Client: The target is a redoxin domain-containing protein from Alphaproteobacteria: MLKPGTKIPELEFPLLAGGSWALQPEANARLRLISFYRGAFCGFCTRFMQQLNDLHTEFAELGIDLAGVSVDSRAVAQAWAKKNQIDKVSVGYGLLRKDVEACGIFASHFSRDGQELYFAEPALWLVKPDGELYLTIQSSVSCGRPDLESLVAGLKLLAVQGFPTRGNA

The starting nanobody, numbered sequentially, is: DVQLVESGGGLVQAGGSLRLSCAASGFTFSSYVMYWGRQAPGKGREWVSGILSNSSDTAYASSVKGRFTISRDNAKNTLYLQMNNLKPEDTALYYCARLDFKRLTPGYWGQGTQVTVSS

A model of the two together, with the target as the first chain:
């Protein structure tokens, strides 16, 4: 599990809109919030991602760009995003098992009806432009997610306090 | 070039008031979180107050809460600090700052304006 104040490992994944998500430090670069979710099969994940999408403007005002990613194929992620009207969050797909492991994100794997299902469990990262982890929230189960209205309020408070470092002792 | 220029400091008796201004240039003022900090003689710089880009949220150091009010006028690219009921311990060089996203901390500090509170 990664500690705040450390650099995230190299991470790149393709986006439905084209190109890929990757760190590109620049002057005036923005913060990035990344939601790792279980996949299109997960109703809790869908609801969370819809709420995140609805709060897009609140995050944008704090200088935070939104992304979400799962191991789903492009086709599955694309159909899911369209069906659920997730259009203000950059949706990634095809997250590799090796990257889930390298990022220290919990994952589950089980067989059902002869099919293998591997997926990342919920995680939320806020990452500085240079790749330093500011905030991490992780769960080993589907129901461990923050209340997003409270998260926005907390991020506003952290912002006006100058983004003090937390969780790095 | 990010520039922040503080003004409005001076000598004031305890219990008095001052209003500080910070003129900003070289960036889109309305897009950034802004801060006031201060440095008393022989001490390090301390955070005093912060305000979101749209003024919706503010925060204050416990030592000034209820006496100081941060505000901004995005049309004039100006940050303000209204200081009421001033105390000798408020004597310091007062600085404004803008959020530095790269370091995720207040930065681009101005030259400062001196506030001296006599007893």
């Amino acid at each position: 599990m990664l500690k705040p104040g450390t650099k995230i490992p190299e991470l790149e994944f393709p986006l439905l809109a084209g190109g890929s998500w990757a760190l590109q430090p620049e002057a005036n670069a923005r913060l990035r919030l990344i939601s790792f979710y279980r996949g299109a099969f997960c109703g809790f994940c869908t609801r969370f991602m819809q709420q995140l999408n609805d709060l897009h403007t609140e995050f944008a005002e704090l200088g935070i760009d939104l992304a979400g990613v799962s191991v789903d194929s492009r086709a599955v992620a694309q159909a899911w995003a369209k069906k659920n009207q997730i259009d203000k969050v950059s949706v990634g797909y095809g997250l590799l098992r090796k990257d889930v492991e390298a990022c220290g994100i919990f994952a589950s794997h089980f067989s059902r009806d002869g099919q293998e299902l591997y997926f990342a469990e919920p995680a939320l990262w806020l990452v500085k432009p240079d790749g330093e982890l500011y905030l991490t929230i992780q769960s080993s189960v589907s129901c461990g997610r923050p209340d997003l209205e409270s998260l926005v309020a907390g991020l506003k408070l952290l912002a006006v306090q100058g983004f003090p470092t937390r969780g790095n002792a | 070039d990010v520039q922040l220029v503080e003004s409005g400091g001076g000598l004031v008796q305890a219990g008095g008031s001052l209003r500080l201004s910070c003129a900003a240039s070289g960036f889109t003022f309305s897009s950034y979180v802004m801060y006031w900090g201060r440095q008393a003689p022989g001490k390090g710089r301390e955070w005093v107050s912060g305000i979101l880009s749209n003024s919706s949220d503010t925060a204050y150091a416990s030592s000034v809460k209820g006496r100081f009010t941060i505000s901004r006028d995005n049309a004039k690219n100006t940050l303000y600090l209204q200081m009421n009921n001033l105390k000798p311990e408020d004597t310091a060089l007062y600085y404004c700052a803008r959020l530095d996203f790269k370091r995720l901390t207040p930065g681009y500090w101005g030259q400062g304006t001196q506030v001296t509170v006599s007893s």

Consultant: Every structure and binding outcome we discuss is a computational prediction, not a measurement.

Client: The first candidate is Lys102Leu/Thr105Arg, in the binder's CDR3. Lys102 has no stable contact, and Thr105 grazes target Gly162. Does this sacrifice binding strength?

Consultant: No, predicted strength improves, and this becomes the parent. Leu102 rests against target Pro25, while Arg105 still only grazes Gly162. The new nonpolar contact may help, though neither substitution is tested alone.

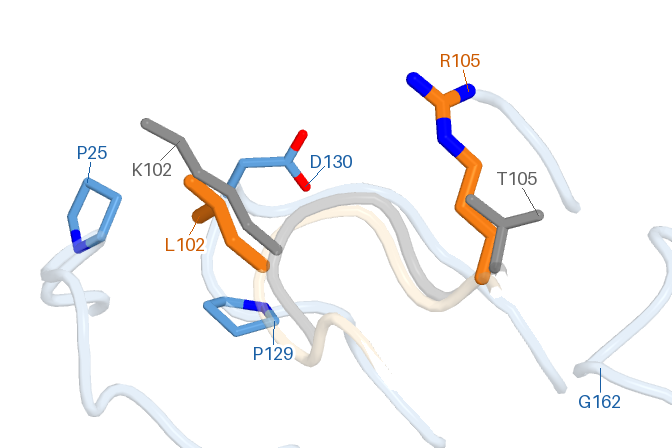
Lys102Leu/Thr105Arg, with old side chains gray, new ones orange, and target Pro25, Pro129, Asp130 and Gly162 blue. Here and below, any dashes link polar atoms that lie close in one sampled model; a bond that most other predictions lack is treated as absent in the text.

Client: In CDR1, Tyr35 hydrogen-bonds to the target's Ala159 backbone and lies against Val160 and Gly162. CDR2's Ser53 brushes target Glu61. Is binding impaired by Tyr35Ser/Ser53His?

Consultant: Yes, severely impaired in the prediction, with no reliable bound arrangement. Serine is probably too short to replace tyrosine's contacts, though His53 could also contribute.

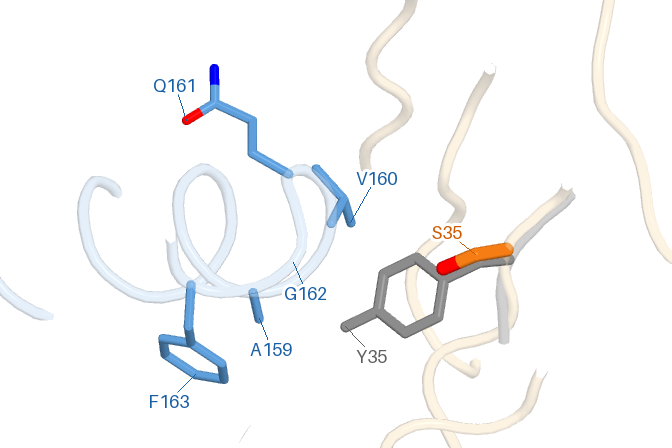
Tyr35Ser beside target residues Ala159 through Phe163.

Client: Tyr35Val/Arg105Asp replaces that tyrosine and the arginine skimming target Gly162. What's the effect on binding?

Consultant: Negative, and strongly so as modelled. No convincing complex forms. Valine lacks tyrosine's reach and hydroxyl, but the accompanying charge reversal may matter too.

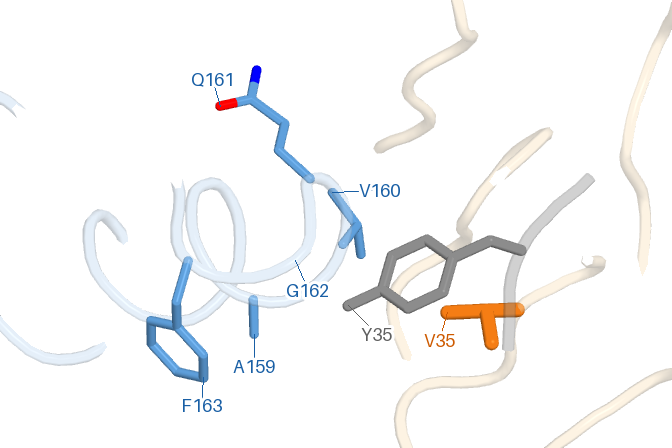
Tyr35Val beside target residues Ala159 through Phe163.

Client: CDR3's Leu104 nestles among target Leu31, Lys128, Tyr134 and Phe163. What happens to affinity when Leu104Ile is introduced?

Consultant: Predicted affinity falls sharply, and the binder's placement becomes uncertain. Isoleucine is similarly hydrophobic but branches nearer the backbone, suggesting that this pocket selects for shape.

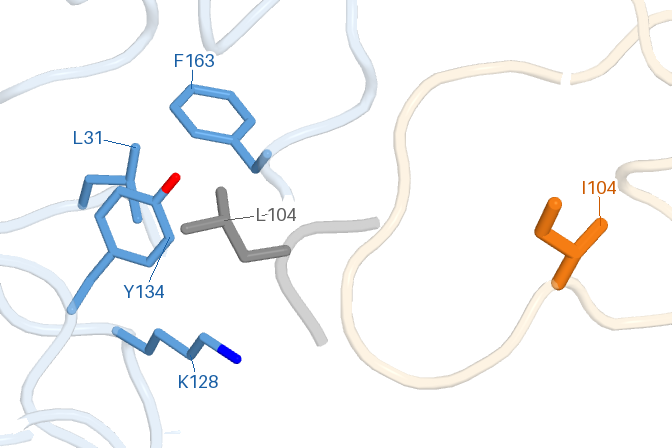
Leu104Ile overlaid on the parent's pose, with target Leu31, Lys128, Tyr134 and Phe163.

Client: Leu99, also in CDR3, shares target Phe163 with Leu104. What is the expected affinity change for Leu99Val/Leu104Trp?

Consultant: A large decrease, without a dependable pose. Tryptophan may overfill the pocket, while valine may fall short of Phe163.

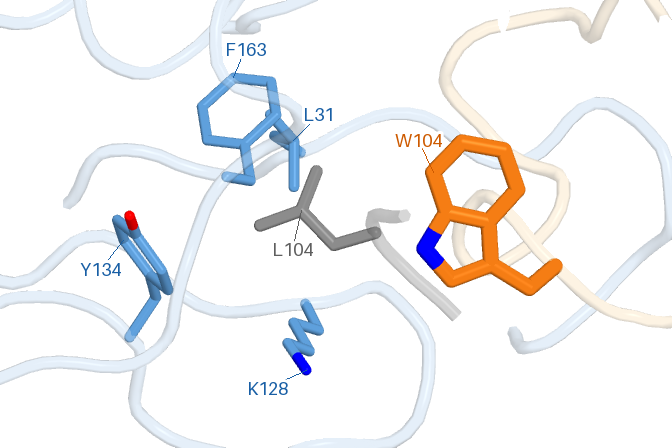
Leu104Trp overlaid on the parent's pose, with target Leu31, Lys128, Tyr134 and Phe163.

Client: CDR2's Ser55 makes no lasting target contact. Is Ser55Gly bad news for binding?

Consultant: No, it's good news for predicted binding, and Gly55 joins the parent. It makes no lasting contact either, so contacts don't explain the gain. Glycine might ease a turn in the loop.

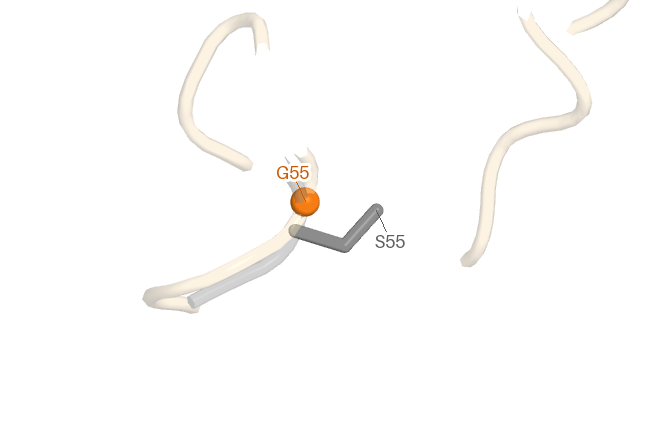
Ser55Gly, with no target residue near enough to draw.

Client: Tyr35Met/Leu104Ile changes both the binder's hydrogen-bonding tyrosine and its pocket leucine. Does it sacrifice binding strength?

Consultant: Yes, much of the computed strength goes, leaving no trustworthy pose. Leu104Ile is already damaging alone, so methionine's share is unclear, although it cannot donate tyrosine's hydrogen bond.

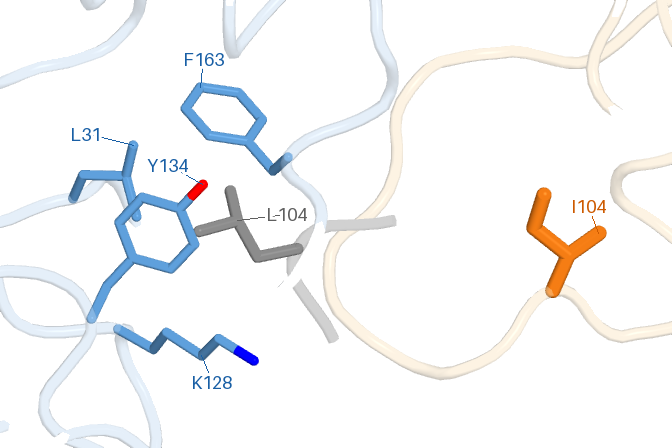
Leu104Ile superimposed on the parent's pose, among target Leu31, Lys128, Tyr134 and Phe163.

Client: CDR2's Leu52 leans on target Lys156 and Val160, and CDR3's Pro106 on target Gly162. Is binding impaired by Leu52Glu/Pro106Gln?

Consultant: Yes, predicted binding is badly impaired, and docking is unresolved. Glutamate may suit Val160 poorly despite the nearby lysine, and losing proline may loosen CDR3.

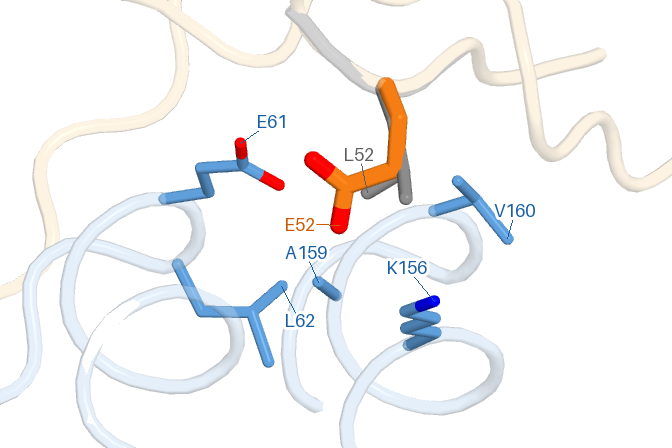
Leu52Glu overlaid on the parent's pose, near target Glu61, Leu62, Lys156, Ala159 and Val160.

Client: Asp100 in CDR3 has no consistent target partner. What's the effect of Asp100Ser?

Consultant: Negative. The modelled loss is large, with no credible complex. Direct contacts don't explain it; an effect on loop shape is one possibility.

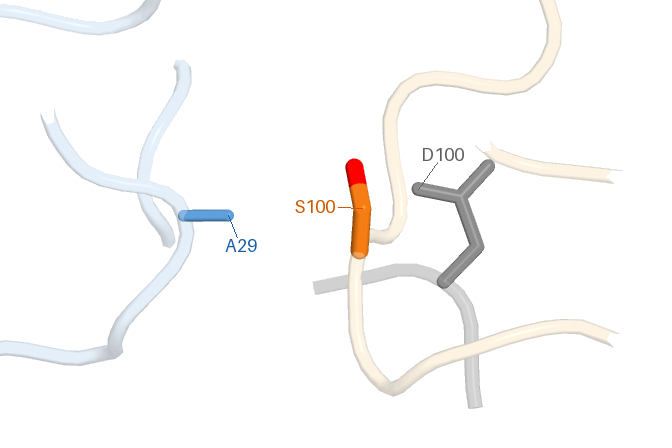
Asp100Ser near target Ala29.

Client: Binder Arg103 hydrogen-bonds through its backbone to target Lys128, while Pro106 meets target Gly162. What happens to affinity with Arg103Trp/Pro106Tyr?

Consultant: Computed affinity falls steeply. The binder shifts, and neither new ring finds a steady partner. Its Asp100 gains target Ala29, but framework Trp47 loses its hydrogen bond to the target's Val160 backbone, and binder Asp57 and Phe101 leave target Lys156 and Gly63, respectively. The bulky rings may force this rearrangement.

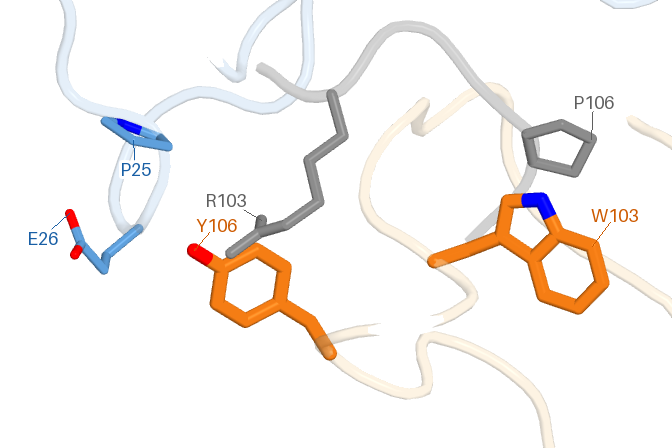
Arg103Trp/Pro106Tyr, with the parent overlaid on the new pose, near target Pro25 and Glu26.

Client: What is the expected affinity change for Tyr35Ser alone, removing the ring that lies against target Val160 and Gly162?

Consultant: A large decrease, with no settled pose. This substitution is enough without Ser53His, probably because both the ring packing and the bond to target Ala159 disappear.

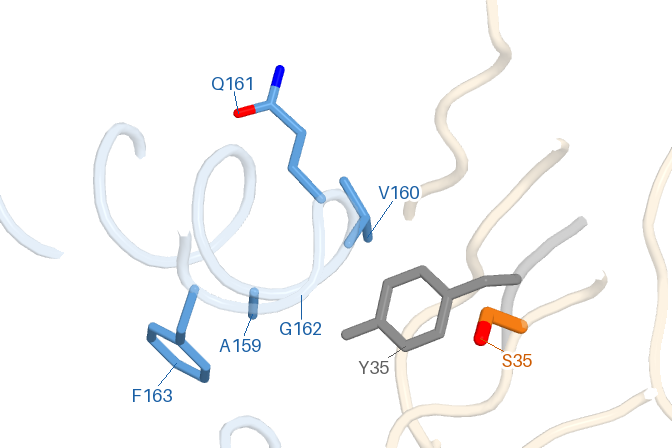
Tyr35Ser with the target stretch from Ala159 to Phe163.

Client: CDR2's Ala59, like Leu52, sits against target Val160. I would like to ask whether Leu52Glu/Ala59Leu is bad news for binding.

Consultant: Yes, very bad news in the prediction, which gives no reliable placement. Charge beside a nonpolar patch, crowding at position 59, or both could be responsible.

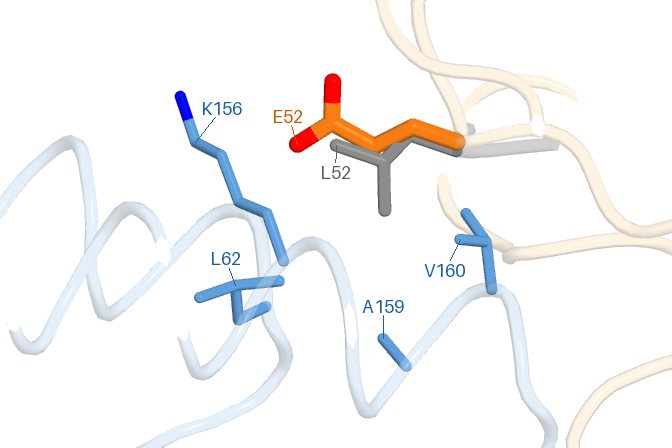
Leu52Glu near target Leu62, Lys156, Ala159 and Val160.

Client: Binder Ile51 only brushes the target valine that Ala59 contacts. Does Ile51Phe/Ala59Phe sacrifice binding strength?

Consultant: Yes, predicted strength drops greatly, and no clear binding mode remains. There may be too little room for two added rings.

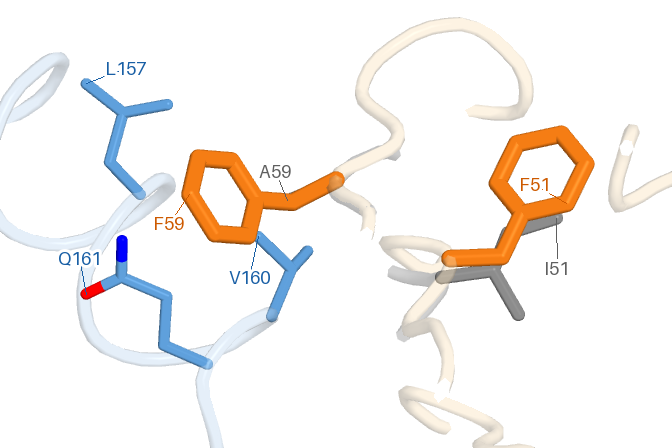
Ile51Phe/Ala59Phe near target Leu157, Val160 and Gln161.

Client: Is binding impaired by Leu99Gln/Leu104Tyr, which replaces both binder leucines touching target Phe163?

Consultant: Yes, heavily impaired as modelled, with no dependable complex. Both substitutions bring polar groups to a largely hydrophobic site, and tyrosine adds bulk, plausibly spoiling the fit.

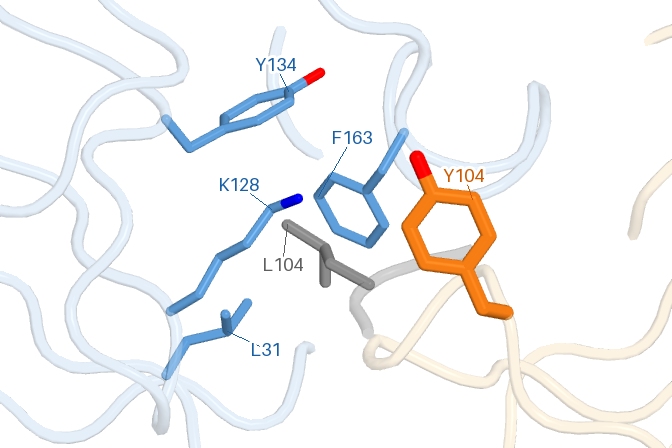
Leu104Tyr overlaid on the parent's pose, with target Leu31, Lys128, Tyr134 and Phe163.

Client: CDR2's Gly50 makes glancing contact with target Val160. What's the effect of Gly50Val?

Consultant: Negative, by a wide predicted margin, and the pose is uncertain. Glycine's lack of a side chain may leave room that Val160 needs.

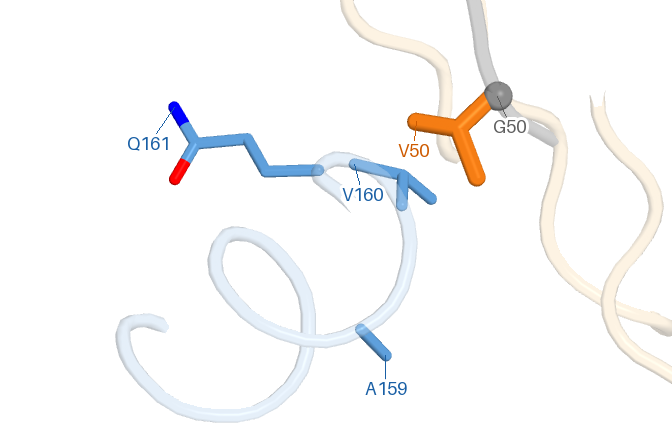
Gly50Val overlaid on the parent's pose, near target Ala159, Val160 and Gln161.

Client: What happens to affinity with Gly50Ala/Ile51Gly, where both original residues skim target Val160?

Consultant: Expected affinity falls a long way, with no convincing docking. Even a methyl at position 50 may crowd the site, or removing Ile51's side chain may weaken the nanobody's own packing.

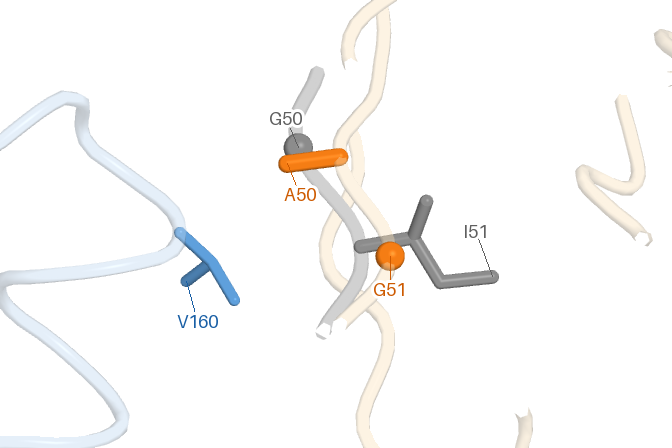
Gly50Ala/Ile51Gly beside target Val160.

Client: CDR2's Asp57 lies against target Lys156, while binder Asp100 has no stable partner. What is the expected affinity change for Asp57Val/Asp100Ser?

Consultant: An increase, and both substitutions are kept. Val57 touches target Lys156 and Val160, binder Val33 also gains Val160, and Ser100 stays without a steady contact. Since Asp100Ser alone does great harm in the same parent, Val57 appears to drive the gain, probably by extending nonpolar coverage of Val160. Whether Ser100 helps alongside it is unknown.

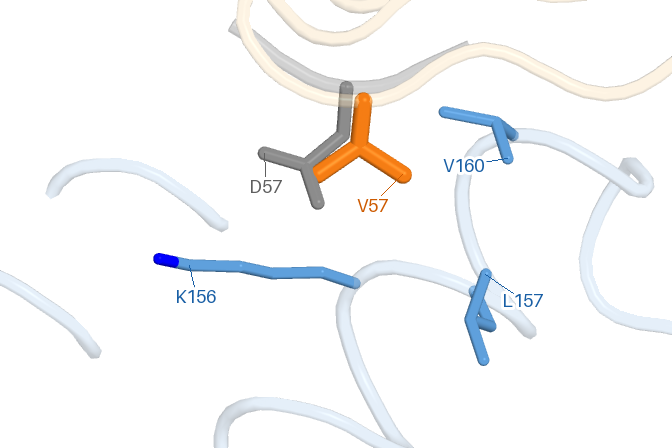
Asp57Val near target Lys156, Leu157 and Val160.

Client: Which design is best overall?

Consultant: The one carrying Ser55Gly/Asp57Val/Asp100Ser/Lys102Leu/Thr105Arg. It is predicted to bind far better than the start, with a confidently modelled interface: DVQLVESGGGLVQAGGSLRLSCAASGFTFSSYVMYWGRQAPGKGREWVSGILSNGSVTAYASSVKGRFTISRDNAKNTLYLQMNNLKPEDTALYYCARLSFLRLRPGYWGQGTQVTVSS

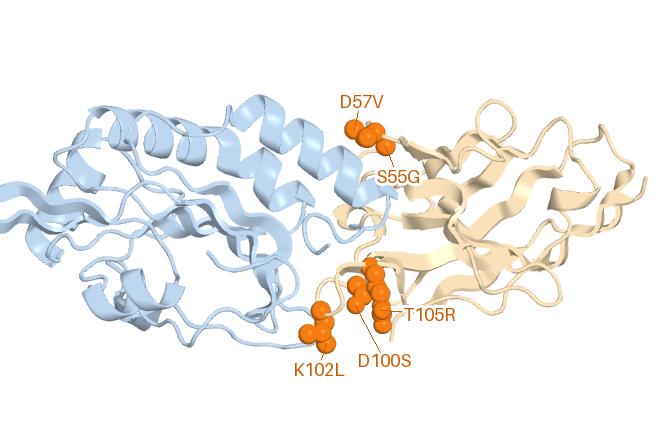
The final complex, with the target pale blue, the binder pale orange, and side chains that differ from the start as orange spheres.

Client: What does this target want from a binder?

Consultant: The predictions favor compact nonpolar side chains around target Val160, supplied by binder Val33, Leu52, Val57 and Ala59, with Gly50 apparently leaving room. Binder Tyr35 and Trp47 add aromatic packing and hydrogen bonds to the target backbone at Ala159 and Val160.

In CDR3, they favor leucine at 104 for the target's Leu31, Lys128, Tyr134 and Phe163 pocket. Nonpolar neighbors extend the interface: Leu99 meets target Phe163, Phe101 meets target Leu31, Leu62 and Gly63, Leu102 meets target Pro25, and Pro106 meets target Gly162.

They disfavor shrinking Tyr35, reshaping Leu104 and enlarging Gly50. Charge at 52, bulk at 59 and replacing Pro106 also look risky, though that evidence comes only from paired substitutions. Even positions without steady contacts need care, since Ser100 is tolerated here only together with Val57.